# Side-chain edits in a minibinder against a mycobacterial DUF3846 protein

The starting design is a 71-residue helical minibinder that lies across a DUF3846 domain-containing protein from Mycobacteriaceae.

Target sequence: MSLVKALVLTPYDQQLPNLPIVTIDTDNGGLRAIVGGWLEHIYGELGGDEVTVIVNEEGLKWGLPPNRLASSLIRELAPPEQSNLIGTAVVVGLKDDEYIDVTDQVIEWYRSVSQQ

Starting design: HLSPEEAKLWQDEEFFNLWIEVMQEVAKEFAEKDPDYEDDEEALQKFFQAAEQKMMELIEIFLALKEAEAQ

The binder's N-terminus and first helix meet the target loop bearing Thr10 and Tyr12. Its second helix crosses a hydrophobic patch formed by target Val8, Val22, Ile24 and Ile34, while its third covers target Arg32, Ala33 and the loop from Gly36 to Trp38.

All structures and effects on binding described here are computational predictions, not measurements. Each step edits the best design so far, called the reference, and is compared with it.

## 1. A27H

A27H is predicted to be strongly deleterious. Binder Ala27, in the second helix, rests against target Gly29, whereas the histidine variant cannot be placed reliably on the target. The helix probably approaches the target backbone too closely here to admit a ring.

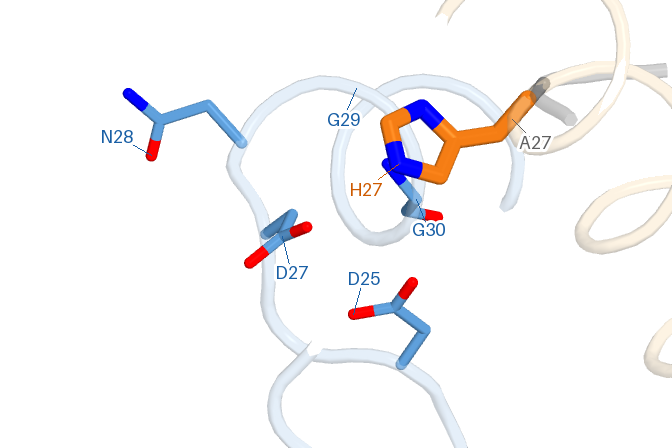
The A27H edit near target Asn28, Gly29 and Gly30, with the old side chain in gray, the new one in orange and target residues in blue. These views use one predicted model apiece and draw its polar contacts as dashes; the discussion ignores those that don't recur across predictions.

## 2. W19H

With W19H, the design underperforms in silico by a wide margin. Binder Trp19, also in the second helix, spans target Thr10 and Ile34; with histidine, the binding mode becomes uncertain. The smaller, more polar ring presumably cannot replace the indole's broad nonpolar face.

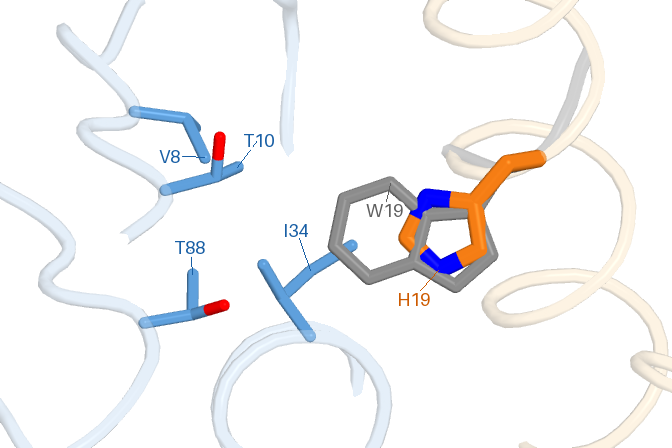
W19H with target Val8, Thr10, Ile34 and Thr88.

## 3. L44V+F47W

The pair L44V+F47W is predicted to be deleterious. Both third-helix positions keep their target partners, Trp38 for Val44 and Arg32 and Ala33 for Trp47. Some contacts form elsewhere, but binder Tyr37 loses its hydrogen bond to the target Asn28 backbone, and binder Phe48 leaves target Arg32. Either the shorter valine or the bulkier tryptophan could be responsible.

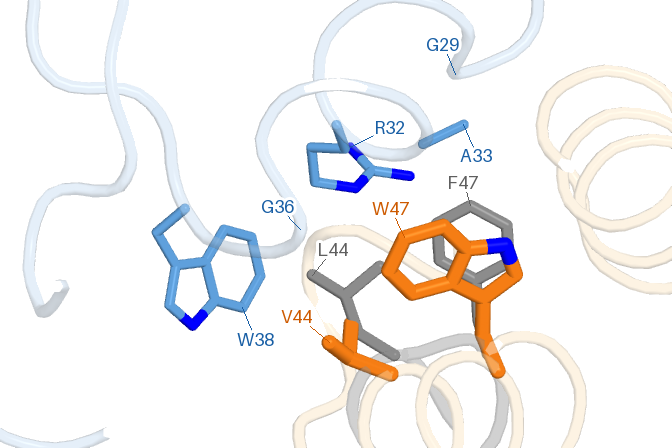
L44V+F47W beside target Arg32, Ala33 and Trp38.

## 4. A51F

A51F markedly underperforms in silico. The phenylalanine touches target Ala33 from the third helix, as the alanine does, but binder Ile20, Met23 and Phe47 lose contact with target Val8, Ala33 and Arg32, respectively. This suggests that the rigid ring wedges the surfaces apart.

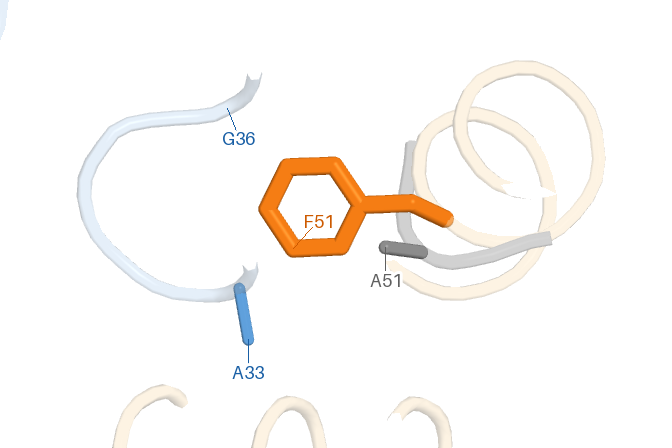
A51F with target Ala33 and Gly36.

## 5. W10F+N17Y

W10F+N17Y outperforms the starting design in silico and becomes the reference. In the first helix, Phe10 keeps the tryptophan's contact with target Tyr12 but not with target Thr10. In the second, Asn17 only grazes target Val22, whereas Tyr17 lies against it and hydrogen-bonds to the target Leu19 backbone. Binder Ala7 also reaches target Tyr12, while binder Trp19 leaves target Ile34. The tyrosine's ring and hydroxyl offer a plausible explanation, but neither edit is tested alone.

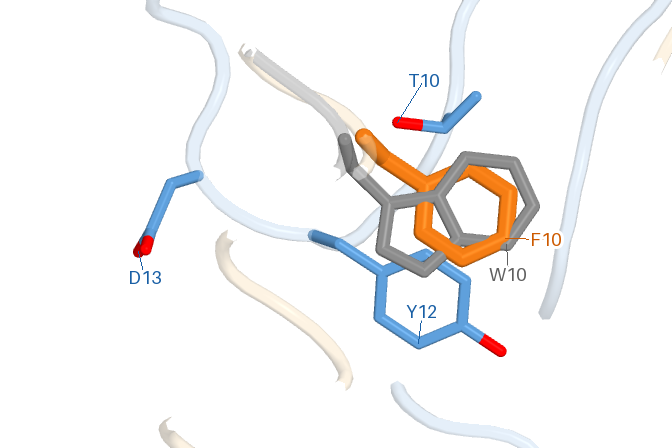
W10F beside target Thr10, Tyr12 and Asp13.

## 6. L44M

L44M is predicted to be beneficial and is carried forward. Leucine and methionine both meet target Trp38 from the third helix, so the contacts alone do not explain the gain. A flexible, unbranched chain with a polarizable sulfur may fit the indole better.

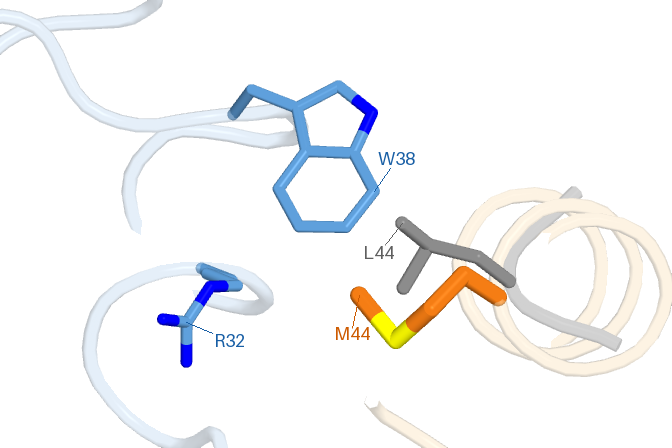
L44M with target Arg32 and Trp38.

## 7. Q11N

The prediction for Q11N is neutral, and the reference stands. Binder Gln11, in the first helix, hydrogen-bonds to the target Tyr12 backbone; the shorter asparagine merely brushes target Asp13, Gln15, Leu16 and Pro17. The bond appears dispensable, perhaps because water can replace it.

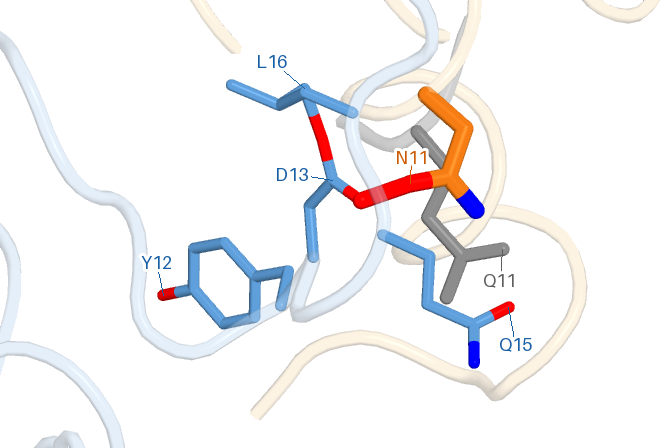
Q11N near target Tyr12, Asp13, Gln15 and Leu16.

## 8. F10L+F47M

In silico, F10L+F47M performs on a par with the reference and is not retained. Binder Leu10 still meets target Tyr12, and binder Met47 still covers target Arg32 and Ala33. Added contacts nearby, including binder Met44 with target Arg32, bring no net gain. Neither site seems to require an aromatic ring, although the edits could offset each other.

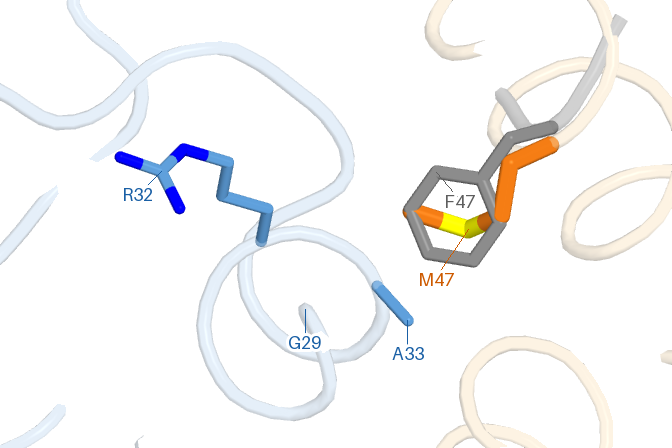
F47M with target Gly29, Arg32 and Ala33.

## 9. E13S

E13S is predicted to be neutral, leaving the reference unchanged. Early in the second helix, Glu13 lies against target Pro17 and Asn18 and hydrogen-bonds to the latter's backbone and side chain. Serine gives these up for a faint contact with target Leu16. Such polar interactions may barely repay the cost of shedding water.

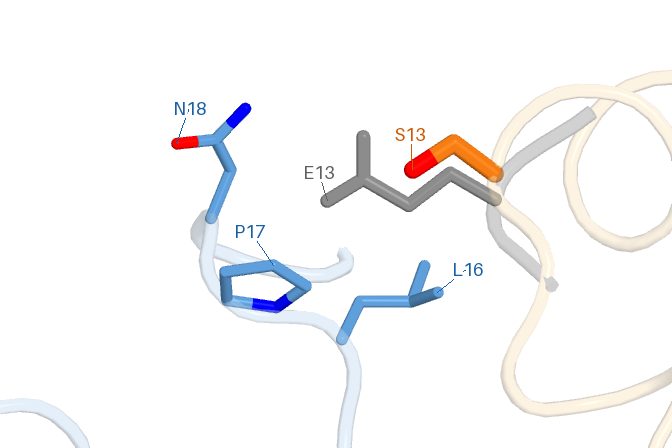
E13S near target Leu16, Pro17 and Asn18.

## 10. E13Y+F48W

Together, E13Y+F48W underperform in silico. Binder Tyr13 stays against target Pro17 and Asn18 without the glutamate's hydrogen bonds, and Trp48, in the third helix, covers target Gly36, Gly37 and Trp38 as phenylalanine does. Since serine at position 13 loses those bonds harmlessly, added bulk is a likelier cause, though it could act at either site.

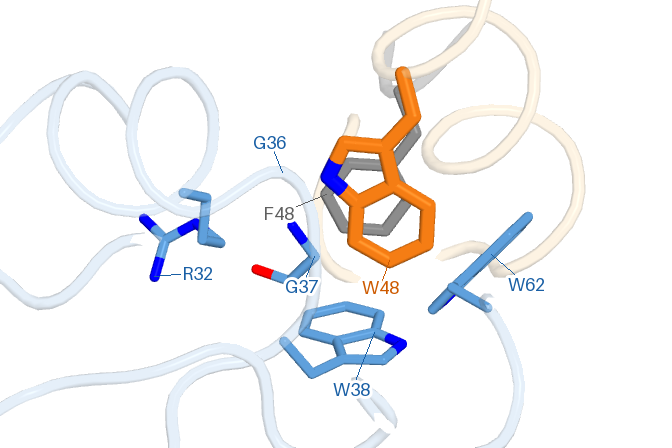
F48W beside target Gly36, Gly37, Trp38 and Trp62.

## 11. Q45N

Q45N makes no appreciable predicted difference and is set aside. Binder Gln45, in the third helix, only skims target Trp38, and asparagine has no persistent target partner. The position seems peripheral.

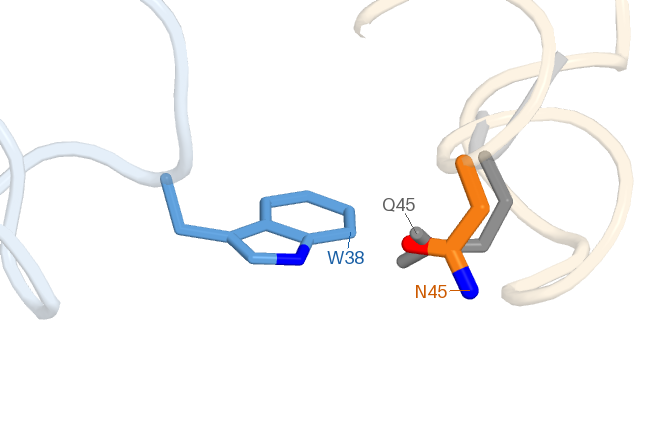
Q45N with target Trp38.

## 12. W19Y+A27F

A large predicted penalty follows W19Y+A27F. Binder Tyr19 loses the tryptophan's contact with target Thr10 and scarcely reaches target Ile34. Binder Phe27 adds target Ala33 to the alanine's partners, Asn28 and Gly29, but binder Ile20, Tyr37 and Phe47 lose interactions with target Val8, Asn28 and Arg32, respectively. As with the histidine variants, position 19 may be underfilled and position 27 crowded, though their shares cannot be separated.

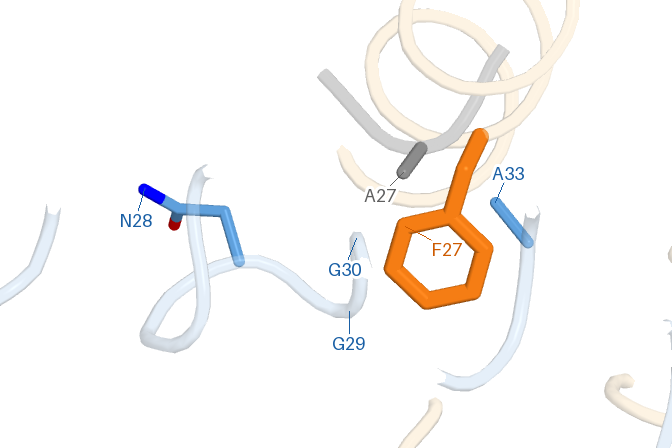
A27F with target Asn28, Gly29, Gly30 and Ala33.

## 13. M23F

M23F is predicted to be highly deleterious. In the reference, Met23 reaches from the second helix to target Ala33 and Ile34; phenylalanine keeps only Ala33. Despite new contacts with target Arg32, binder Phe47 loses that residue, binder Trp19 leaves target Thr10, and binder Gln11 loses its hydrogen bond. A rigid ring at this central site probably shifts the whole binder.

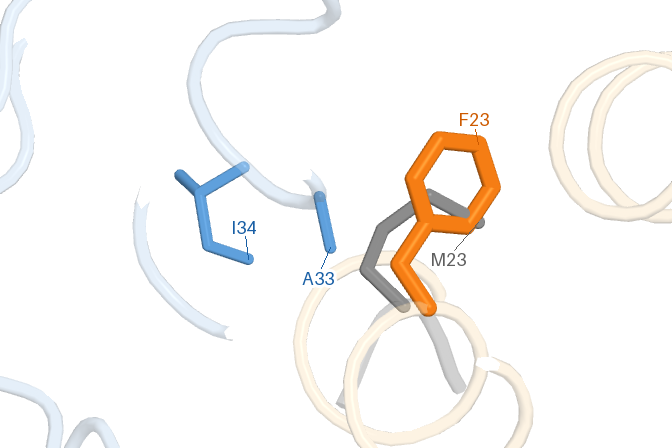
M23F beside target Ala33 and Ile34.

## 14. K28S

K28S matches the reference in silico and is not adopted. Binder Lys28, in the second helix, hardly contacts target Asn28, while serine hydrogen-bonds to it, and binder Phe48 regains target Arg32. A bond at the edge of the interface again seems to count for little.

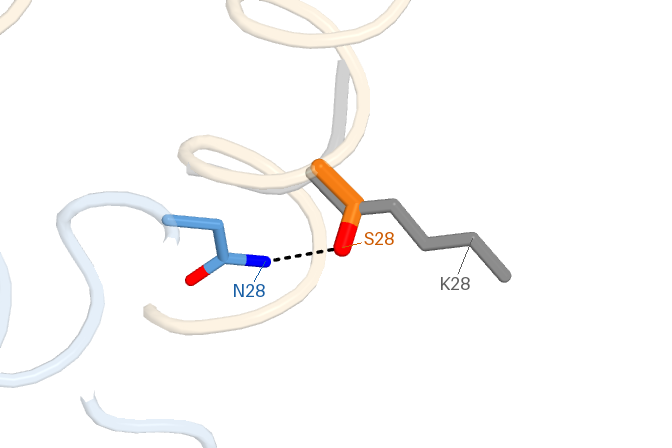
K28S with target Asn28.

## 15. F48S

The F48S variant underperforms in silico. Binder Ser48 hydrogen-bonds to the target Gly36 backbone and touches target Trp62, but gives up the ring's coverage of target Gly36, Gly37 and Trp38. Elsewhere, binder Phe16 exchanges target Thr10 for Val22, and binder Tyr37 loses its hydrogen bond. Glycines leave the backbone open to a flat ring, and the new bond probably cannot make up for that packing.

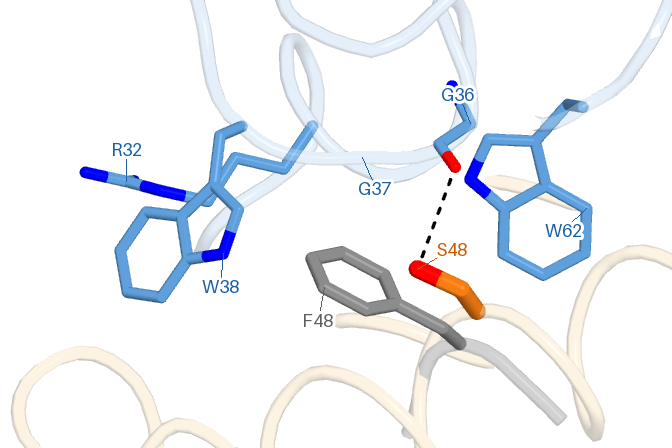
F48S near target Gly36, Gly37, Trp38 and Trp62.

## 16. L2F

L2F is predicted to be neutral, so the reference keeps its leucine. Either side chain meets target Tyr12 from the binder's N-terminal loop, and a renewed contact between binder Phe48 and target Arg32 brings no evident benefit. Aromatic character appears unnecessary here.

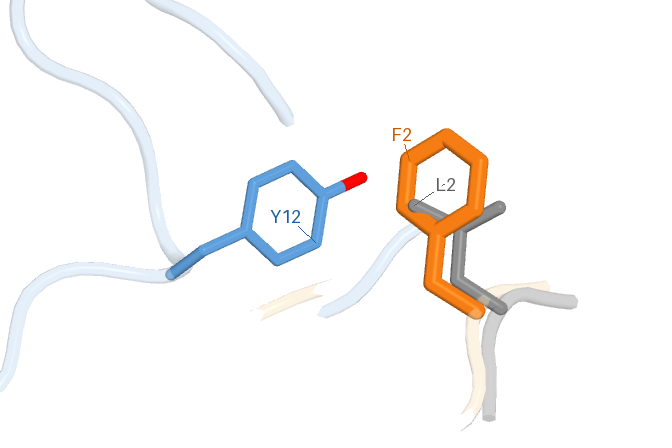
L2F with target Tyr12.

## 17. A51L

A51L outperforms the reference in silico and is retained. Like alanine, binder Leu51 contacts target Ala33, and the contacts reveal no further change. Leucine plausibly fills space that alanine leaves empty, without the crowding inferred for phenylalanine in the starting design.

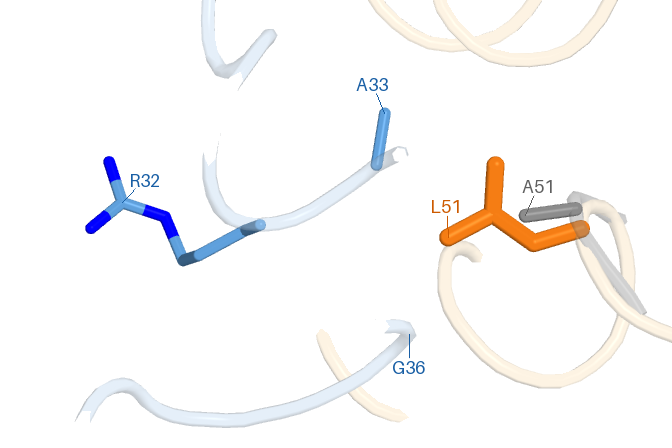
A51L beside target Arg32, Ala33 and Gly36.

## The resulting design

The best design carries W10F+N17Y+L44M+A51L. It far outperforms the starting design in silico, and its interface is predicted with confidence.

Final sequence: HLSPEEAKLFQDEEFFYLWIEVMQEVAKEFAEKDPDYEDDEEAMQKFFQALEQKMMELIEIFLALKEAEAQ

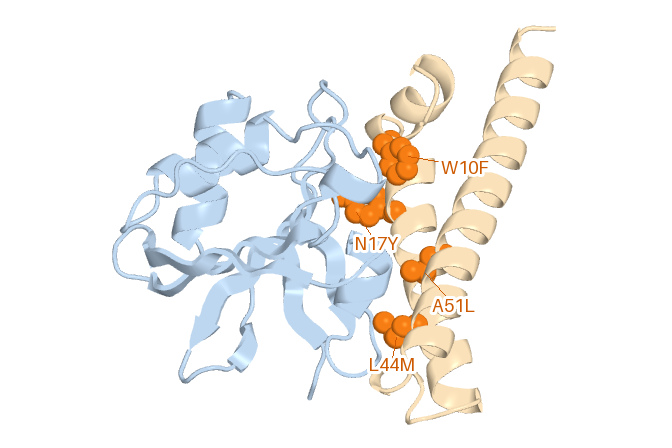
The final complex, with the target in pale blue, the binder in pale orange and side chains that differ from the start as orange spheres.

## What the target wants from a binder

The predictions favor a closely fitted hydrophobic interface. In the binder's second helix, Phe16 and Ile20 cover target Val8 and Val22, and Gln24 hydrogen-bonds to the backbone of target Thr23 and Asp25, although these positions remain untested. The same helix favors tryptophan at 19 against target Thr10, flexible methionine at 23 against target Ala33, and small alanine at 27 against target Gly29. Tyrosine at 17 is favored in combination with phenylalanine at 10.

In the third helix, the preferred residues are methionine at 44 against target Trp38, phenylalanine at 48 over the glycine loop, and leucine at 51 against target Ala33. Phenylalanine or methionine appears acceptable at 47 beside target Arg32, which also forms a salt bridge with binder Glu38. Around target Tyr12, leucine or phenylalanine seems adequate at binder positions 2 and 10.

The predictions disfavor rings at binder positions 23, 27 and 51, and smaller, more polar replacements at 19 and 48. The polar swaps tried at 11, 13, 28 and 45 change little, suggesting that fit at the center matters more than hydrogen bonds at the rim.